# Mutational analysis of a minibinder against the molybdopterin synthase sulfur carrier subunit

The target was the molybdopterin synthase sulfur carrier subunit from Gammaproteobacteria.

Target sequence: MIRVFLPSQLDDYTDRVRELEMELSAEEGKLLVLADVIAELERRYKGVAFRIVDEHGNIRRHIAMFVGDTMVRTLDAPLTGNSRVQIVGALSGG

Starting binder sequence: PPPRSPEERRELLALARSIIKYAAEEDPEEGAAILAEFVRENEVSREEKREILRVVREEVRDPELAREVARTVDEAYLEMLQ

Computed backbone of the complex, before any changes:
């Protein structure tokens, strides 16, 4: 189970869900990456991915994403089926 | 509000350290802004703020930058109390 923690600025897209779990697995010999988590978020919550990643696949300014306790700057960041992902936002919110 | 468990506190501080290292090594202004939001979103305690400030002093070699990052943390904490 991947545990995902979301910032309050996404509340309108997630119906105020701030913590969720995902069962993601890669085929043999392949790696799960952060992009897989973002794709599953968008599948569950239409429109949420664009709030945190732009159309070019870049993490937006003042959004920080962590895998475990390591900040990552690209969606290629590897993770496992038990990883913890945290998304922290500083975009206008409220 | 109830305090975090020791394990939760360690995890919180590990994340804070990662943000502080980013501020020190990559982009000071962006890192400070992310750290301030981190303090607010996690509603850090007075003790946790103290520990975060200790990490700032450990990780940020430039004393002027360290003071600026610390000020940002203090301001975020005070805003959170209101």
């Amino acid at each position: 189970m991947i545990r995902v923690f979301l910032p309050s600025q996404l509340d309108d897209y997630t119906d105020r869900v701030r913590e969720l779990e995902m069962e993601l697995s890669a085929e043999e010999g392949k790696l799960l990456v952060l992009a897989d988590v973002i794709a599953e978020l968008e599948r569950r919550y239409k429109g949420v991915a664009f709030r945190i990643v732009d159309e070019h696949g870049n993490i937006r300014r003042h959004i920080a994403m962590f895998v475990g306790d390591t900040m990552v700057r690209t969606l290629d960041a590897p993770l496992t089926g038990n990883s913890r992902v945290q998304i922290v936002g500083a975009l206008s919110g409220g | 509000p109830p305090p975090r468990s020791p394990e939760e506190r360690r995890e919180l501080l590990a994340l804070a350290r990662s943000i502080i290292k980013y501020a020190a090594e990559e982009d000071p202004e962006e890192g400070a802004a992310i750290l301030a939001e981190f303090v607010r979103e996690n509603e850090v305690s007075r003790e946790e703020k103290r520990e975060i400030l200790r990490v700032v002093r450990e990780e940020v070699r430039d004393p002027e930058l360290a003071r600026e990052v610390a000020r940002t943390v203090d301001e975020a904490y005070l805003e959170m109390l209101q």

All structures and binding effects described here were predicted by computation, and none was measured.

## Design 1: L15K

L15K gave a predicted gain in binding over the starting sequence and became the template for further mutation. The leucine, in binder helix 1, had rested against target F66 and D69. Lysine kept both contacts and added a hydrogen bond to target Q86. That bond and the nearby acidic D69 probably outweighed repulsion from target R84.

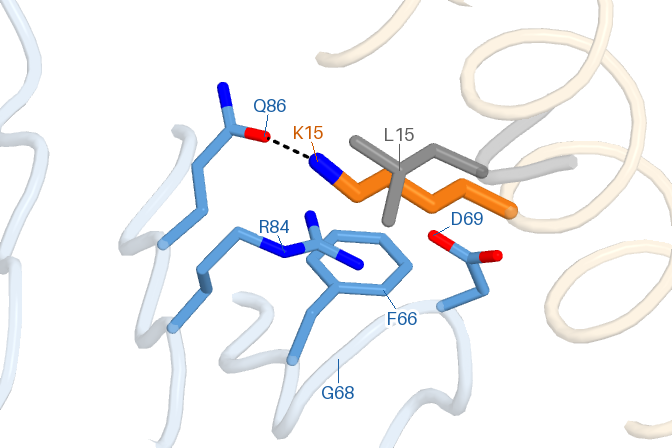
L15K, with the old side chain in gray, the new one in orange, and target F66, D69, R84 and Q86 in blue. Here and below, any dashes link polar atoms that lie close in one sampled model; the text goes by what most predictions agree on, which may be fewer bonds.

## Design 2: I19R+A33Q

I19R+A33Q was predicted to bind worse than the template and was dropped. In helix 1, I19 had packed against target F66, whereas arginine hydrogen-bonded to target Q86 and touched V88. In helix 2, glutamine lost the contact of A33 with target H62. The binder also docked differently, and neither mutation could be blamed individually.

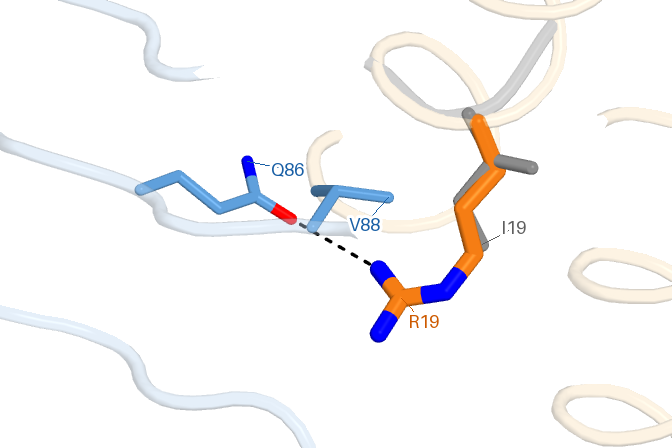
I19R near target Q86 and V88, with the old binder laid onto the new pose.

## Design 3: I34E

Computed binding went down with I34E, so the template was kept. This helix 2 isoleucine had contacted target A64 and M71. Glutamate lay against target H62, I63 and A64 and formed a salt bridge with R73, which apparently did not repay the cost of placing a charge on a largely nonpolar patch.

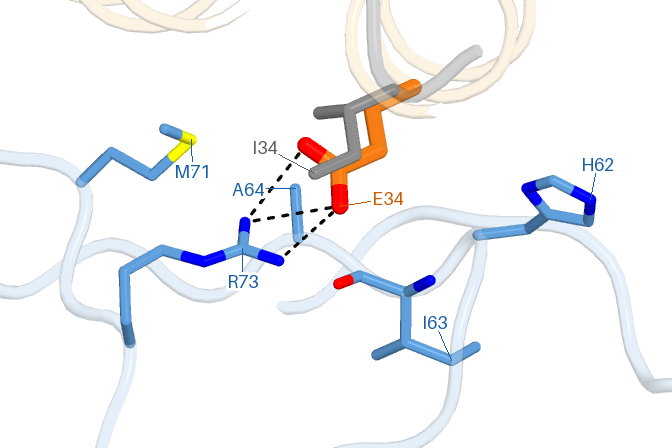
I34E beside target H62, I63, A64, M71 and R73.

## Design 4: F38L

The predicted effect of F38L was negative, and it was not retained. The aromatic ring in helix 2 had met target F66, while leucine only grazed target V88. Binder S18 and I34 also lost their contacts with target M71. The smaller side chain probably filled this space less well.

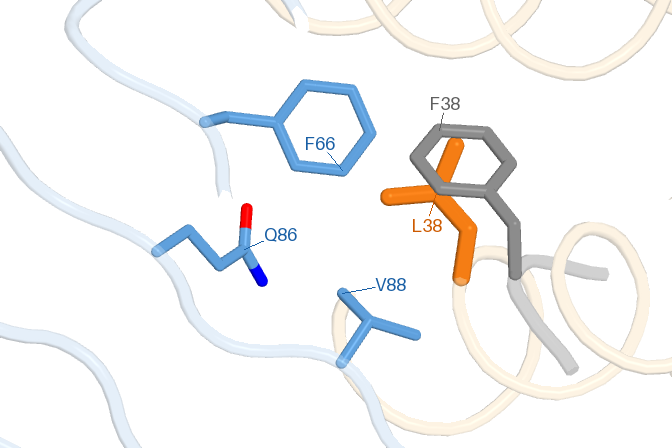
F38L with target F66, Q86 and V88.

## Design 5: I34S

I34S produced a large predicted loss and was discarded. No reliable bound arrangement emerged, so the serine's contacts could not be assigned. A small polar residue presumably could not replace the packing of isoleucine against target A64 and M71. Together with I34E, this suggested a need for hydrophobic bulk here.

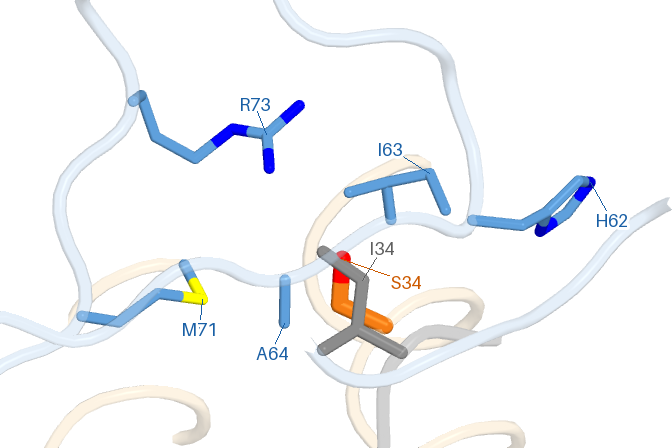
I34S with target H62, I63, A64, M71 and R73.

## Design 6: K15E+F38M

K15E+F38M was predicted to bind far worse, leaving the template unchanged. The pair reversed the charge beside target D69 and removed the aromatic ring that had touched target F66. The complex could not be modelled with confidence, and this design alone did not separate the two effects.

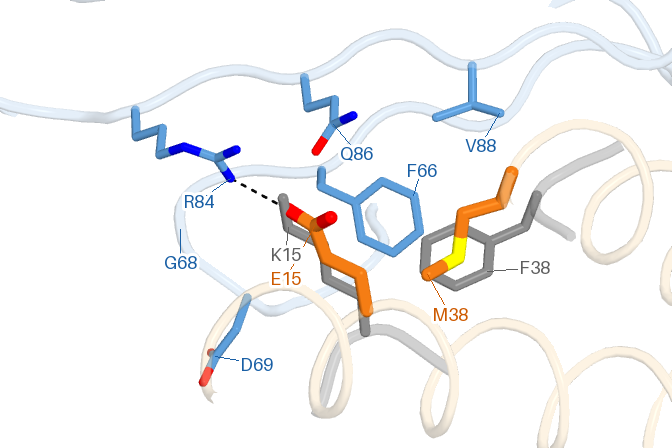
K15E+F38M with target F66, D69, R84, Q86 and V88.

## Design 7: K15E

With K15E alone, computed binding fell steeply, and lysine was kept. The binder's placement was again uncertain, but glutamate would plausibly be repelled by target D69 and could not donate lysine's hydrogen bond to target Q86. K15E thus sufficed for a large predicted loss, leaving the effect of F38M unresolved.

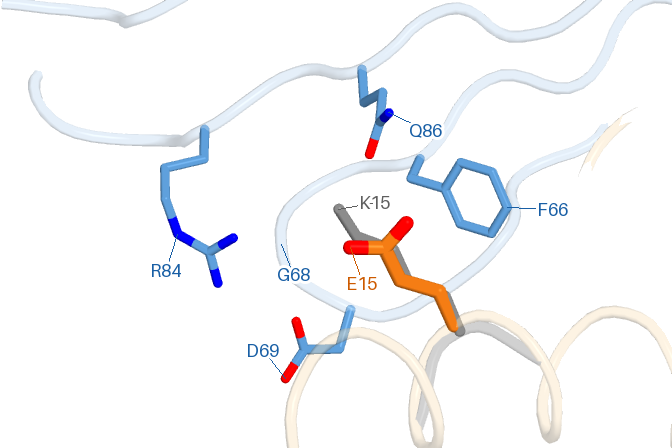
K15E laid onto the earlier design's pose, near target F66, D69, R84 and Q86.

## Design 8: E41Q

E41Q was expected to enhance affinity and joined L15K in the template. In helix 2, glutamate had touched target P7 and hydrogen-bonded to the backbone of S8. Glutamine lay against target P7 and V88 and bonded instead to the backbone of I87, perhaps because an amide can donate hydrogen bonds as well as accept them. Elsewhere, binder E26 gained a salt bridge with target R73 and binder N42 a hydrogen bond to target Q86, although some contacts with target M71 were lost.

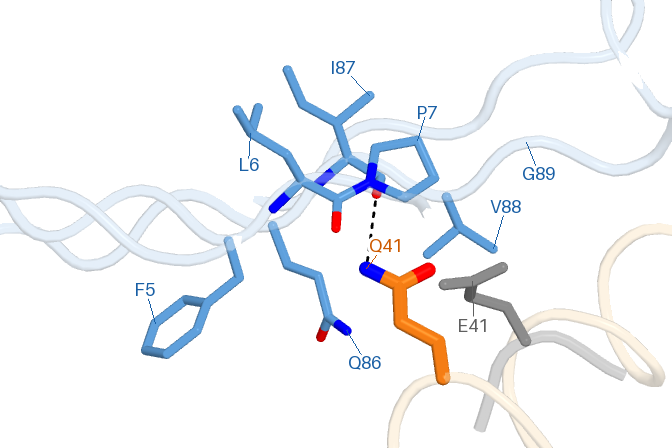
E41Q among target P7, Q86, I87 and V88.

## Design 9: N42Q

N42Q had a negative predicted effect and was set aside. The helix 2 asparagine had hydrogen-bonded to target Q86, which glutamine scarcely touched, and binder E26 lost its salt bridge with target R73. Since both side chains end in an amide, the extra methylene probably spoiled the bonding geometry.

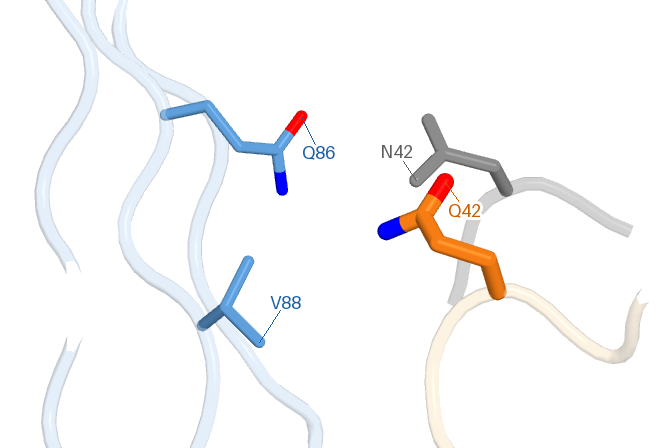
N42Q beside target Q86 and V88.

## Design 10: E30A

Computed binding went up with E30A, which entered the template. Alanine preserved the packing of this helix 2 position against target R61 and H62 but gave up a salt bridge with R61. Binder E29 took over that bridge, and binder Y22 bonded to the same arginine's backbone, although binder A14, E26 and N42 lost contacts. A smaller residue may have let its neighbours engage target R61 more favorably.

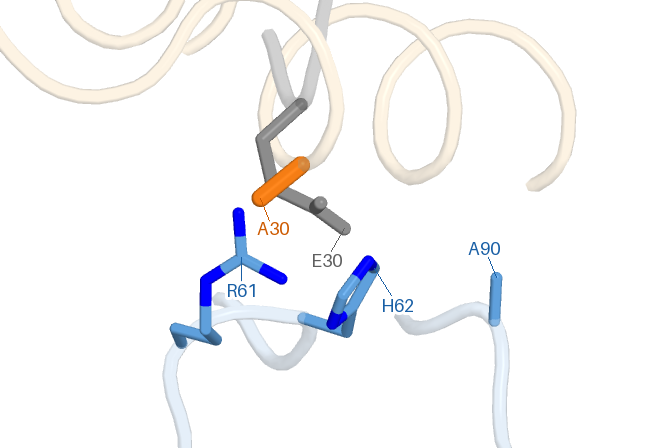
E30A with target R61, H62 and A90.

## Design 11: E64A+V69L

E64A+V69L was predicted to bind better, and both mutations were carried forward. Neither helix 4 position made a persistent target contact before or after, so direct interactions did not explain the result. Binder A14, E26 and N42 regained contacts with target D69, R73 and Q86, respectively, while binder Y22, A30 and I34 lost some of theirs. A subtle adjustment of the helical bundle was possible, but neither mutation could be credited alone.

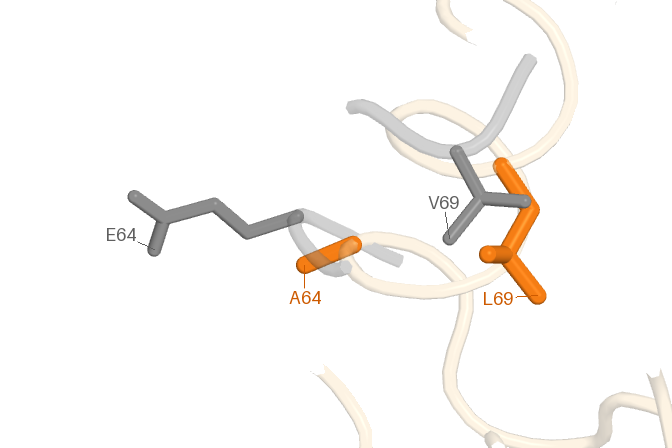
E64A+V69L, with no target residue close enough to be drawn.

## Design 12: K49R+R54A

K49R+R54A left computed binding about the same and was not adopted. Both helix 3 positions lacked stable target contacts with either side chain. A new contact between binder A33 and target H62 brought no evident benefit.

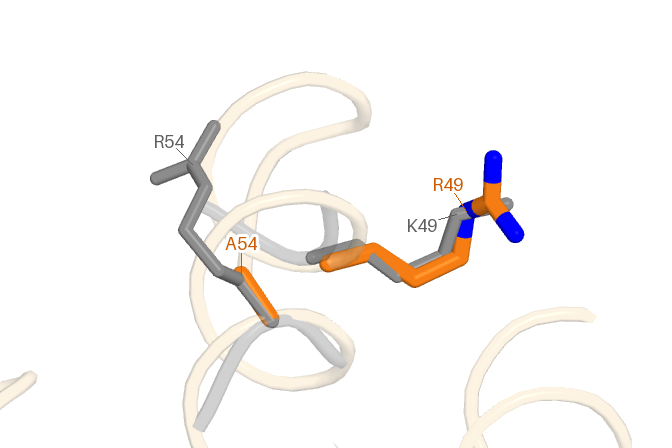
K49R+R54A, with no target residue within drawing range.

## Design 13: R4L+V55I

The predicted effect of R4L+V55I was roughly neutral, and the template stood. Binder position 4, in a loop, and position 55, in helix 3, did not steadily engage the target before or after mutation.

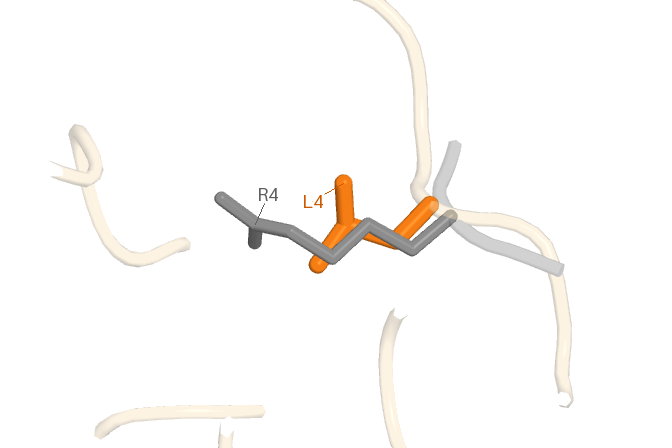
R4L from the double mutant, with no target residue near enough to show.

## Design 14: R4L

R4L alone made no appreciable difference to predicted binding and was not kept. Neither arginine nor leucine held a target contact, consistent with this loop position lying outside the interface.

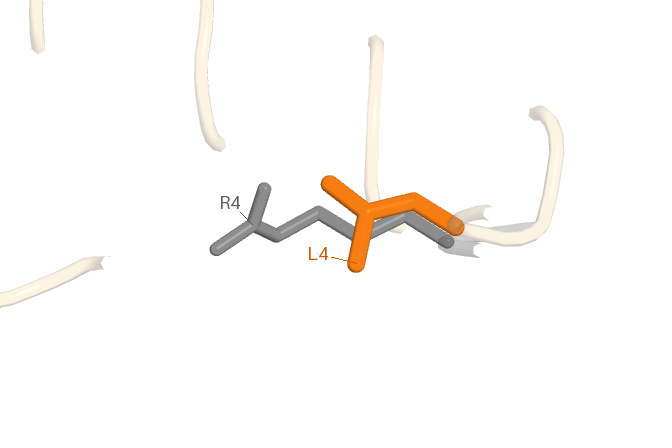
R4L, too far from the target for any of its residues to be drawn.

## Design 15: Q41M

Q41M was expected to reduce affinity, so glutamine remained. Methionine packed against target L6, Q86 and V88 but gave up the contact with P7 and the backbone hydrogen bond to I87. Binder N42 also lost its bond to target Q86. Although other contacts returned, the comparison of glutamate, glutamine and methionine suggested that a neutral amide suited this site best.

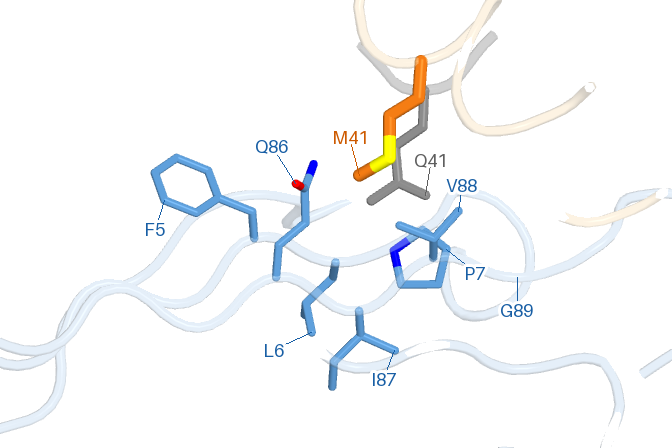
Q41M among target L6, P7, Q86, I87 and V88.

## Design 16: E11A

A predicted loss followed E11A, which was rejected. In helix 1, glutamate had lain against target D69 and formed a salt bridge with target R84. Alanine only brushed D69, and binder A14 lost its contact with that residue too. Removal of the charge pair was the likely cause.

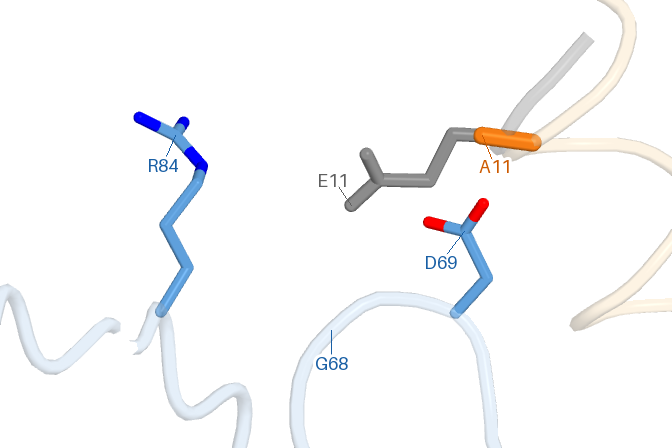
E11A near target G68, D69 and R84.

## Design 17: A14E+E29F

Computed binding dropped sharply with A14E+E29F, and the template was retained. In helix 1, A14 had sat against target D69, which glutamate hardly touched, possibly through charge repulsion. In helix 2, phenylalanine abolished the salt bridge from E29 to target R61 and found no lasting contact of its own. Either mutation, or both, could have been responsible.

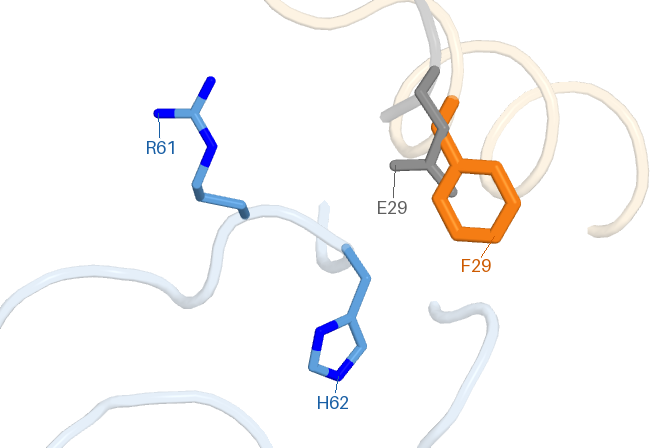
E29F with target R61 and H62.

## The final design and the target's preferences

The best overall was design 11, which carried L15K+E30A+E41Q+E64A+V69L. Its interface was modelled with confidence, and it was predicted to bind far better than the starting binder.

Final binder sequence: PPPRSPEERRELLAKARSIIKYAAEEDPEAGAAILAEFVRQNEVSREEKREILRVVREEVRDPALARELARTVDEAYLEMLQ

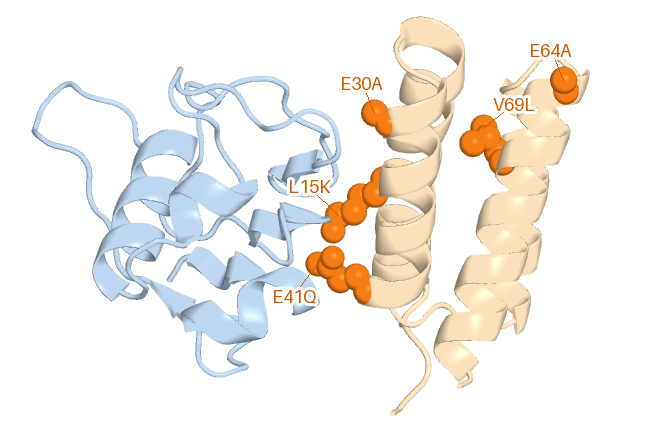
The whole final complex, with the target in pale blue, the binder in pale orange and side chains that differ from the start as orange spheres.

The predictions favored a hydrophobic centre on binder helices 1 and 2: I19 against target F66, Y22 against target M71 and R73, I34 against target H62 to A64, and F38 against target V88. Single mutations supported a bulky nonpolar side chain at position 34 and an aromatic ring at 38.

Around this centre, they favored complementary charges, with binder K15 near target D69, binder E11 at target R84, binder E26 at target R73, and binder D27 and E29 at target R61, next to a small residue at binder position 30. Amides were preferred at binder Q41 and N42, which bonded to the target's I87 backbone and Q86, respectively. Away from the interface, only E64A+V69L gave a predicted gain.

The predictions argued against an acid at binder position 15, a charged or small polar residue at 34, leucine at 38, methionine at 41, a longer amide at 42 and loss of the acid at 11. I19R+A33Q and A14E+E29F were also disfavored, though they were tested only as pairs.